Scientist: This site on UmuD, an error-prone repair protein from Hydrogenophilus, mixes aromatic and aliphatic side chains with arginines and accessible backbone. How does an antibody Fv cover the greasy parts while satisfying the polar ones?

The target sequence is: MYSTGFPSPAEHEWEKPLSLDRYLIAHPLATFFMRVGGDSLIAHGIHPGDILIVDRAVTPKVGDWVIAVEAGSFAVRCVERGQPLMVWGVVVGIARKLR

The starting design is: VH: QVQLQQSDAELVKPGASVKISCKASGYTSSNFFIHWVKQKPEQGLEWIGYIQLNDGLTKYNEKFKGKATLTADKSSSTAYMQLNSLTSEDSAVYFCKMIPQLYWGQGTTLTVSS VL: DIVMTQSQKFMSTSLGNRVSVTCKASQNVGKYLAWFQQKPGQSPKTLIYSASKRFSGVPDRFTGSGSGTDFTLTINNVQSEDLAEYFCQQELSAVGTFGGGTKLEIK

Computed backbone of the complex, before any changes:
Amino acid sequence: MYSTGFPSPAEHEWEKPLSLDRYLIAHPLATFFMRVGGDSLIAHGIHPGDILIVDRAVTPKVGDWVIAVEAGSFAVRCVERGQPLMVWGVVVGIARKLR
Amino acid sequence: QVQLQQSDAELVKPGASVKISCKASGYTSSNFFIHWVKQKPEQGLEWIGYIQLNDGLTKYNEKFKGKATLTADKSSSTAYMQLNSLTSEDSAVYFCKMIPQLYWGQGTTLTVSS
Amino acid sequence: DIVMTQSQKFMSTSLGNRVSVTCKASQNVGKYLAWFQQKPGQSPKTLIYSASKRFSGVPDRFTGSGSGTDFTLTINNVQSEDLAEYFCQQELSAVGTFGGGTKLEIK
């Protein structure tokens, strides 16, 4: 909600609209989008066609979904205690179109 | 043995278009990016954009929007870069680079000459 | 864009010496920095990734150090085949910007 009151631009009141970019993307320069191609992760709520929002500036922790490097390519993995991964970036969000 | 093989050198006239290819071999997956880089003599390396091979998602350097178009053929593991409306400023060596593996293609020399 | 600066454009050394090539980022890139070697007429070759990890086949005399904004590539016991240009690149952002390069010459 913002006011359109006169007289000068310096006196304009600003209301920040909800932005999915602002909500989901903490580090715009370090953020990549990757589409899920397969259905192997449906049980974990990750569906074919989903866009994964991947942040390379986030430090991974146990329980995070990440993009790992395995055999020279990207793979979606969950960080588990005692299981080392070569983490490329942390999945911080998912975007799914229903139409 | 990972390898990026680029198409041969091109000599073209101003105003034409060219399409440069970059074929990845030695992989069983298409889950990687192909980045494209421009290098002119005595100038540095300039990032053009990338494409995700598995689904065709792209990102461009703003400087190259409208100049370059990136596409991919997942079944042949080949990425393409089309350069339009060529001028002498487009004469350069163009490299593809694979992410996350960090391999570089051999380069494709483009010469734009009247 | 994140600007990568290599302040020395040329460096000269003798065989067997130790040289250090520096690279500075305009903002914090963590450890997302790679070093490349390029010989005349050839494509770049990756030397170091993640600031300090040696790429496959790279001799032990190449080492990378630093994090954040200040990075160094060190070449110990310089060999004749090390005559090349050396570039850094930040790999944090999608716009993976490059340093201007440092040409190493052997006297």
């Amino acid at each position: 909600m913002y006011s359109t009151g006169f007289p000068s631009p310096a006196e304009h009141e600003w209301e920040k609209p909800l932005s999915l970019d602002r909500y989901l993307i903490a580090h715009p320069l370090a953020t990549f989008f990757m589409r899920v191609g397969g259905d192997s992760l449906i049980a974990h709520g990750i569906h074919p066609g989903d866009i994964l929002i991947v942040d390379r500036a986030v430090t991974p922790k146990v329980g995070d979904w990440v993009i790992a490097v395995e055999a020279g390519s990207f793979a979606v993995r969950c960080v588990e205690r005692g299981q080392p991964l070569m983490v490329w970036g942390v999945v911080v969000g998912i975007a799914r179109k229903l139409r | 043995q990972v390898q990026l093989q680029q198409s041969d050198a091109e000599l073209v006239k101003p105003g034409a278009s060219v399409k440069i290819s970059c074929k990845a071999s030695g992989y069983t997956s298409s889950n990687f990016f192909i980045h494209w880089v421009k290098q002119k003599p005595e100038q540095g390396l300039e990032w053009i954009g990338y494409i995700q091979l598995n689904d065709g998602l792209t990102k461009y350097n703003e400087k190259f929007k409208g100049k370059a178009t990136l596409t991919a053929d997942k079944s042949s593991s080949t990425a393409y870069m089309q350069l339009n409306s060529l001028t002498s400023e487009d004469s350069a060596v163009y490299f593809c680079k694979m992410i996350p593996q960090l391999y570089w293609g051999q380069g494709t020399t483009l010469t734009v000459s009247s | 864009d994140i600007v990568m600066t290599q302040s020395q454009k040329f460096m000269s050394t003798s065989l067997g010496n130790r040289v250090s090539v520096t690279c500075k980022a305009s903002q914090n890139v963590g450890k997302y920095l790679a070093w490349f070697q390029q010989k005349p007429g050839q494509s770049p070759k990756t030397l170091i990734y993640s600031a300090s990890k040696r790429f496959s086949g790279v001799p032990d005399r190449f080492t990378g150090s630093g994090s954040g904004t200040d990075f160094t590539l060190t070449i110990n016991n310089v060999q004749s085949e090390d005559l090349a240009e050396y570039f850094c690149q930040q790999e944090l952002s999608a716009v993976g910007t490059f340093g201007g390069g440092t040409k190493l010459e052997i006297k």

Colleague: All the structures and binding outcomes here come from computation, not measurement. H: and L: mark the antibody's heavy and light chains, each numbered sequentially, and unprefixed residues are the target's. At the start, the heavy chain covers Phe32, Met34, Trp88 and the stretch from Gly72 to Phe74. The light chain mainly meets Leu29, Ala30, Arg56 and Ala57.

Scientist: What does H:F33Y + L:L92H do?

Colleague: It is predicted to be severely damaging, so the starting design stays. H:Phe33 in CDR-H1 sits among Phe32, Met34, Phe74 and Trp88, while L:Leu92 in CDR-L3 rests against Ala30, Arg56 and Ala57. The variant has no reliable placement on the target. Both mutations add polarity to largely nonpolar contacts, and either could be responsible.

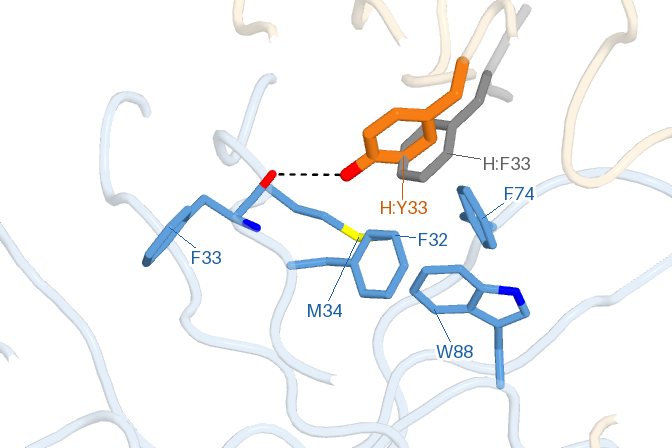
H:F33Y beside target Phe32, Phe33, Met34, Phe74 and Trp88, with the old side chain gray, the new one orange and target residues blue. Each close-up shows one of several predicted models, with close polar atoms joined by dashes; some don't hold up in repeat predictions, and the text doesn't count them.

Scientist: How about H:Y50S, in CDR-H2?

Colleague: Computed binding goes down, and the mutation is dropped. The tyrosine lies against Phe32, whereas serine makes no lasting contact, and H:Pro100 also loses touch with Ser73. Serine is probably too short to cover that aromatic surface.

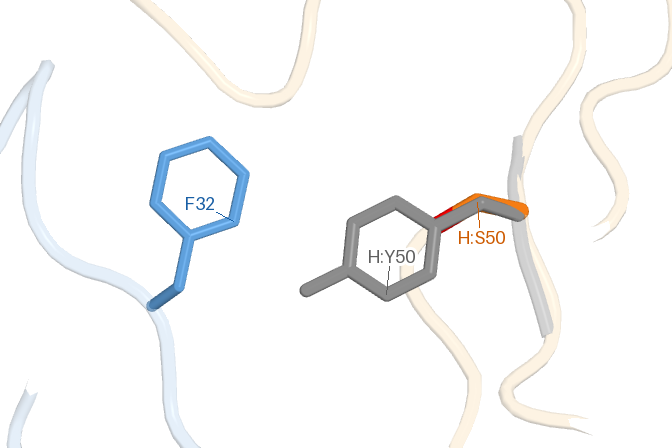
H:Y50S with target Phe32.

Scientist: And H:F33M?

Colleague: The modelled interface improves, making this the best design so far. Methionine keeps the contacts with Phe32, Phe74 and Trp88 but gives up Met34, and L:Ile2 leaves Leu29. Those losses don't explain a gain. Perhaps a flexible hydrophobic chain fits between the target's rings more comfortably than another rigid ring.

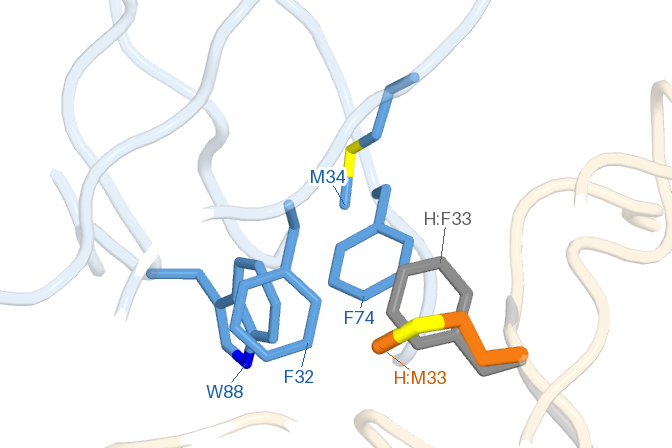
H:F33M among target Phe32, Met34, Phe74 and Trp88.

Scientist: Building on that, what comes of H:M33D + H:D55Y + L:Y32I?

Colleague: That is a far poorer predicted binder, with no dependable bound arrangement, and it is discarded. Aspartate brings a charge to methionine's aromatic surroundings, where shedding water would be costly. The other mutations replace H:Asp55 and L:Tyr32, which touch Arg35 and Arg56 respectively and hydrogen-bond to their backbones. Any of these could contribute.

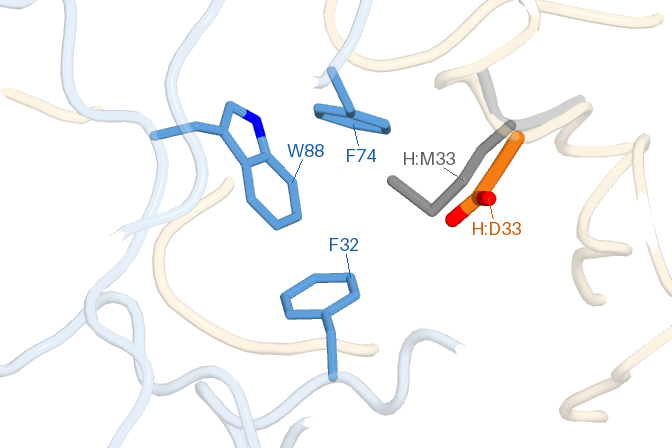
H:M33D laid onto the earlier design's pose, with target Phe32, Phe74 and Trp88.

Scientist: What about L:Y32F, in CDR-L1?

Colleague: It is predicted to be tolerated, with no real gain, so tyrosine stays. Phenylalanine still lies against Arg56 but has no hydroxyl to bond with its backbone. That hydrogen bond therefore seems dispensable while the ring remains.

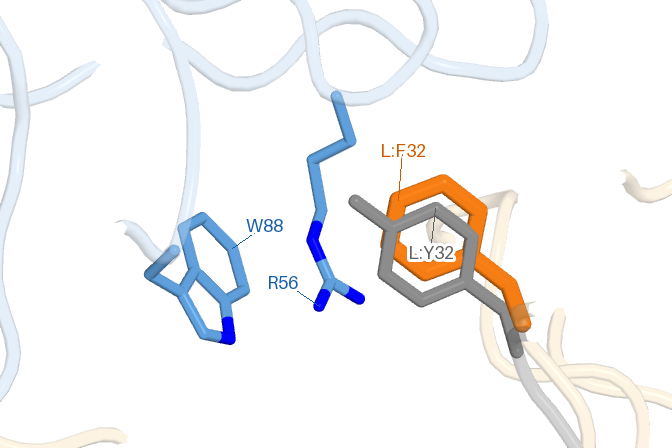
L:Y32F with target Arg56 and Trp88.

Scientist: How does H:N31R + H:I99R + L:E91R fare?

Colleague: Computed binding goes down steeply, and none of these is kept. Beforehand, H:Asn31 pairs backbone to backbone with Phe74, H:Ile99 in CDR-H3 touches Trp88, and the backbone of L:Glu91 bonds to Arg56. Afterwards, the complex cannot be placed with confidence. Long cationic side chains near Arg56 may bring both repulsion and crowding, though their separate effects are unknown.

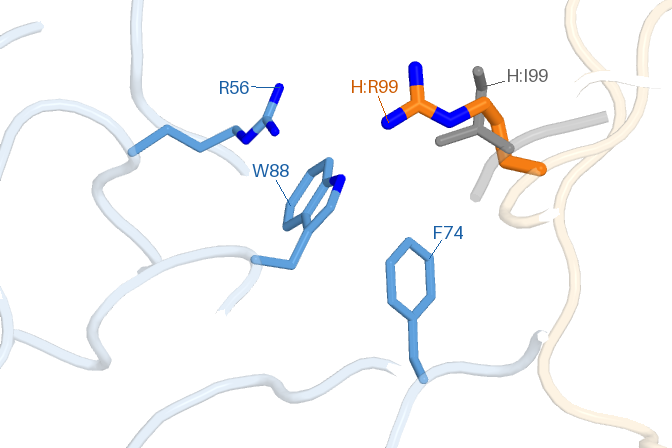
H:I99R laid onto the earlier design's pose, with target Arg56, Phe74 and Trp88.

Scientist: Take H:Q52V + H:D55Q, both in CDR-H2.

Colleague: The modelled interface deteriorates, so the pair is left behind. H:Gln52 hydrogen-bonds to the backbone of target Phe33, while valine finds no stable partner. H:Gln55 preserves the aspartate's contact and backbone bond with Arg35, but has no negative charge to complement it. The cost could come from either position.

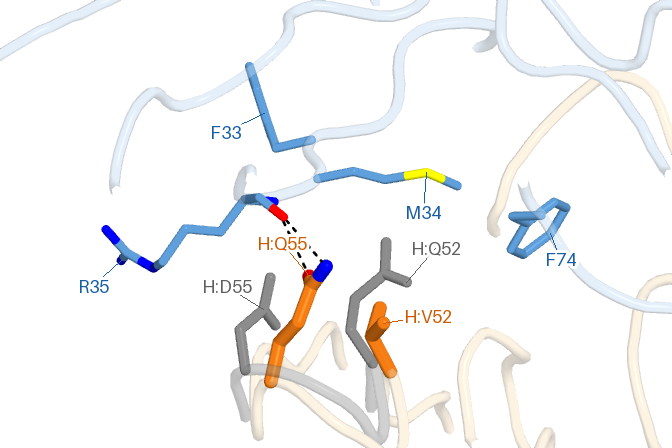
H:Q52V + H:D55Q with target Phe33, Met34, Arg35 and Phe74.

Scientist: What happens with H:Q101M + L:G30I?

Colleague: This is a better predicted binder and becomes the best design so far. H:Met101 in CDR-H3 stays against Gly72 without glutamine's backbone hydrogen bond. In CDR-L1, isoleucine reaches Ala57, where glycine had no regular contact. Elsewhere, H:Asp55 forms a salt bridge with Arg35, H:Pro100 meets Gly72, and L:Ile2 regains Leu29. Meanwhile, L:Leu92 loses Ala57 and L:Ala94 loses a backbone bond to Leu29. Extra nonpolar coverage may help, but the credit belongs to the pair.

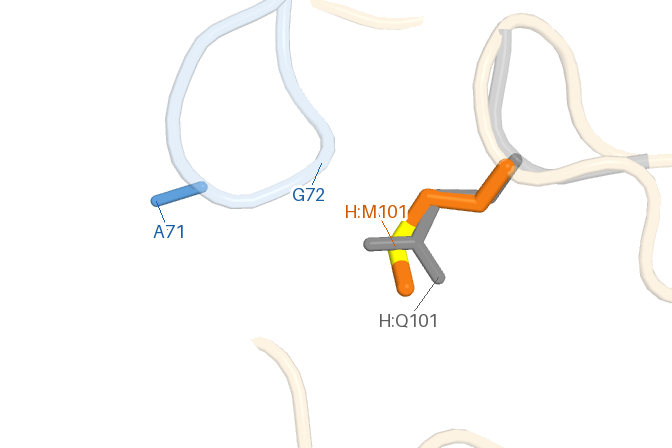
H:Q101M with target Ala71 and Gly72.

Scientist: From there, what of H:L57I + H:I99E?

Colleague: It is predicted to be advantageous, and both mutations carry forward. H:Ile99 only grazes Phe74 and Trp88 at this stage. Glutamate rests against Trp88, hydrogen-bonds to it and makes a salt bridge with Arg56. In CDR-H2, H:Ile57 trades leucine's Met34 contact for faint ones with Phe33, Arg35 and Ile51. L:Leu92 and L:Ala94 recover what they had lost, while the H:Asp55 salt bridge and L:Ile2 contact disappear. Glutamate looks the likelier contributor, since its charge finds polar partners, but it is not tested alone.

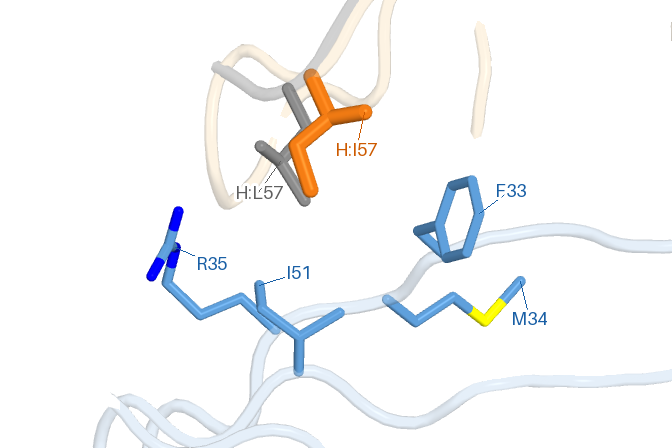
H:L57I with target Phe33, Met34, Arg35 and Ile51.

Scientist: And H:F32Y + H:Q52N + L:A94P?

Colleague: Computed binding goes up, and this becomes the best design so far. In CDR-L3, proline loses alanine's backbone bond to Leu29, as it has no amide hydrogen, but touches Thr31 as well as Phe32. Neighbouring L:Ser93 switches from leaning on Leu29 to bonding with its backbone. Position H:32 only brushes Phe74 with either ring. H:Asn52 merely skims Met34 and loses the bond to Phe33, so that bond is apparently not essential. H:Ile57 also settles against Met34, and H:Asn31 adds a hydrogen bond to the Phe74 backbone. Proline might steady its loop, though no mutation is isolated.

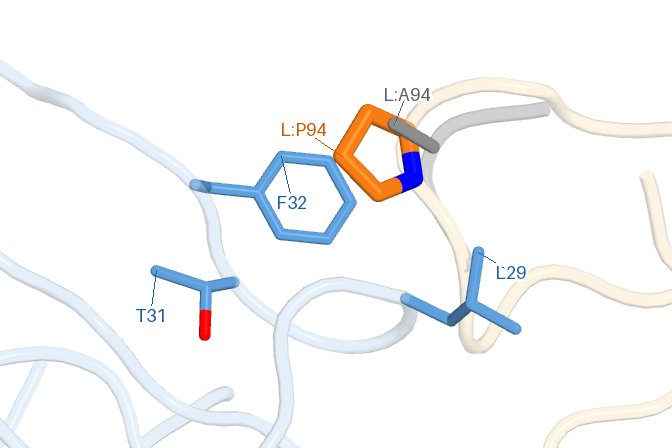
L:A94P with target Leu29, Thr31 and Phe32.

Scientist: What does H:Y27N do in CDR-H1?

Colleague: Computed binding stays about level, and tyrosine is retained. It lies against Gly72 and hydrogen-bonds to the backbones of Gly72 and Ser73, whereas asparagine hardly reaches Gly72. Those contacts seem to contribute little overall.

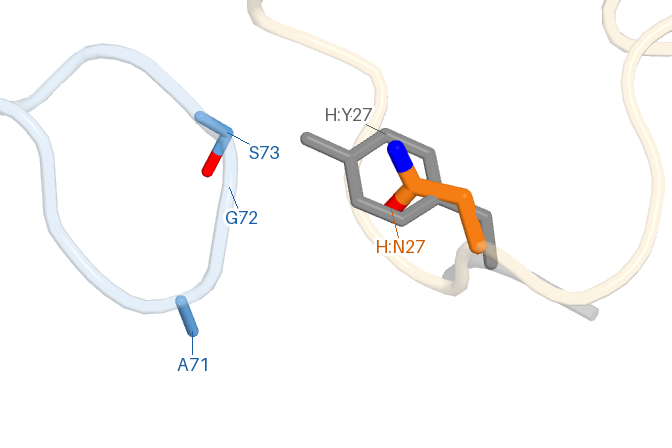
H:Y27N with target Ala71, Gly72 and Ser73.

Scientist: How about H:S29A + H:N52T + L:Y32G?

Colleague: The modelled interface deteriorates sharply, and the set is discarded. H:Ala29 cannot make serine's hydrogen bond to Ser73, and H:Thr52 loses even the faint Met34 contact. L:Gly32 gives up both the ring contact and the hydrogen bond with Arg56, and L:Pro94 slips off Thr31. Since phenylalanine is tolerated at L:32, I suspect the missing ring, but the other mutations may share the cost.

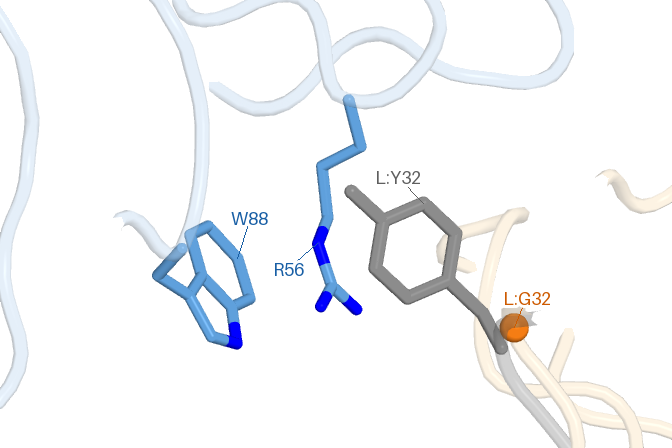
L:Y32G with target Arg56 and Trp88.

Scientist: What is the result of H:Y27S + H:N31F?

Colleague: The pair is predicted to be tolerated, without enough change to carry it forward. H:Ser27 no longer engages the target. H:Phe31 loses asparagine's side-chain bond to Phe74, but keeps the backbone pairing and spreads across Met34, Phe74 and Ala75. That pairing needs no particular side chain, which may explain the tolerance, although gains and losses could also be cancelling.

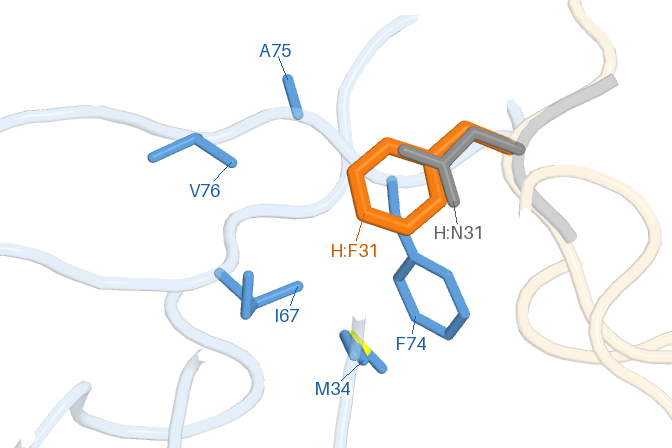
H:N31F with target Met34, Ile67, Phe74, Ala75 and Val76.

Scientist: And H:E99W?

Colleague: It gives a much poorer predicted binder, so glutamate stays. Its contact and hydrogen bond with Trp88 give way to a complex with no trustworthy placement. Tryptophan removes the charge near Arg56 and probably crowds the site. Isoleucine is accommodated here in earlier designs, while arginine appears in a much poorer one, so bulk may be the main difficulty.

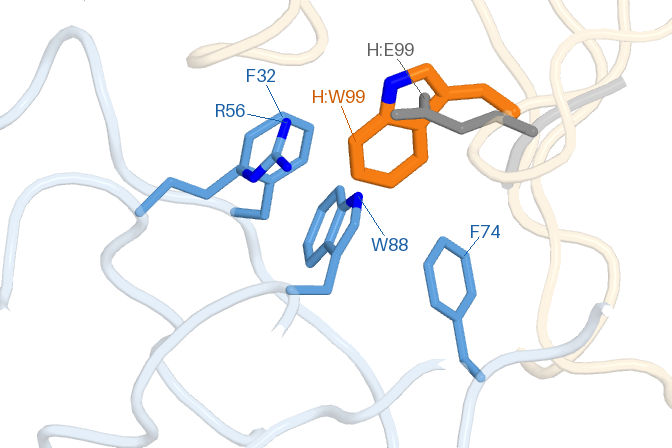
H:E99W laid onto the earlier design's pose, with target Phe32, Arg56, Phe74 and Trp88.

Scientist: What about H:P100V + L:I30F?

Colleague: It is predicted to be heavily damaging and is not kept. H:Pro100 nestles against Val69, Gly72, Ser73 and Phe74, but the antibody shifts and valine meets Met86 instead. H:Tyr27 loses its Gly72 contact, and both it and H:Ser29 lose their bonds to Ser73. The light chain gains contacts: L:Phe30 touches Ala30 as well as Ala57, L:Gln27 meets Leu29, and the L:Leu92 backbone bonds to Arg56. Proline may hold CDR-H3 in shape, or the larger ring may push the antibody aside.

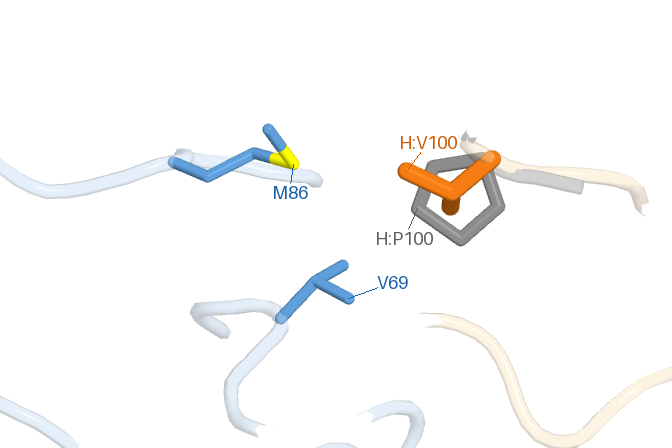
H:P100V with target Val69 and Met86, the old binder laid onto the new pose.

Scientist: Which design comes out best overall?

Colleague: The one from the H:F32Y + H:Q52N + L:A94P round, which also carries H:F33M, H:Q101M + L:G30I and H:L57I + H:I99E. It is a far better predicted binder than the start, with a confidently modelled interface.

Its sequence is: VH: QVQLQQSDAELVKPGASVKISCKASGYTSSNYMIHWVKQKPEQGLEWIGYINLNDGITKYNEKFKGKATLTADKSSSTAYMQLNSLTSEDSAVYFCKMEPMLYWGQGTTLTVSS VL: DIVMTQSQKFMSTSLGNRVSVTCKASQNVIKYLAWFQQKPGQSPKTLIYSASKRFSGVPDRFTGSGSGTDFTLTINNVQSEDLAEYFCQQELSPVGTFGGGTKLEIK

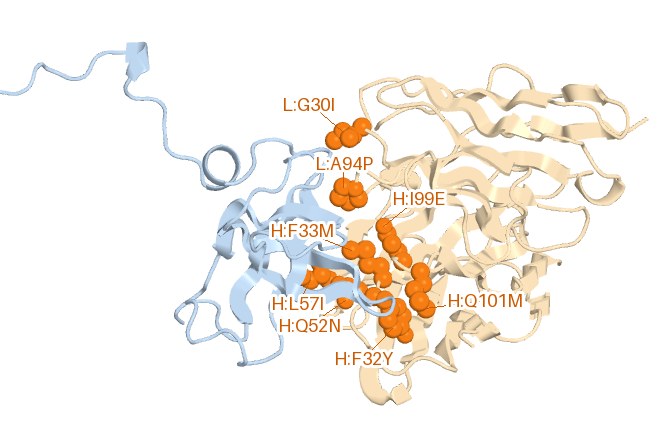
The final complex, with the target pale blue, the binder pale orange and side chains that differ from the start as orange spheres.

Scientist: So what does this target want from a binder?

Colleague: The predictions favor hydrophobic cover for Phe32, Phe74 and Trp88, with flexible methionine at H:33 and an aromatic ring at H:50. They also favor a ring against Arg56 at L:32, with or without a hydroxyl. Mutations evaluated only in combination support glutamate at H:99, methionine at H:101, isoleucine at L:30 and proline at L:94. That glutamate ends up bonded to Trp88, though its Arg56 salt bridge does not persist.

The best design also retains H:Pro100 against Val69 and Phe74, H:Asp55 beside Arg35, L:Leu92 against Ala30 and Ala57, and the backbone pairing of H:31 with Phe74. The side chains at H:27 and H:31 appear more flexible in what they allow. The predictions argue against shrinking H:50 to serine or putting tryptophan at H:99. Less certainly, they warn against polar groups at H:33, positive charge near Arg56, losing the L:32 ring and replacing H:Pro100.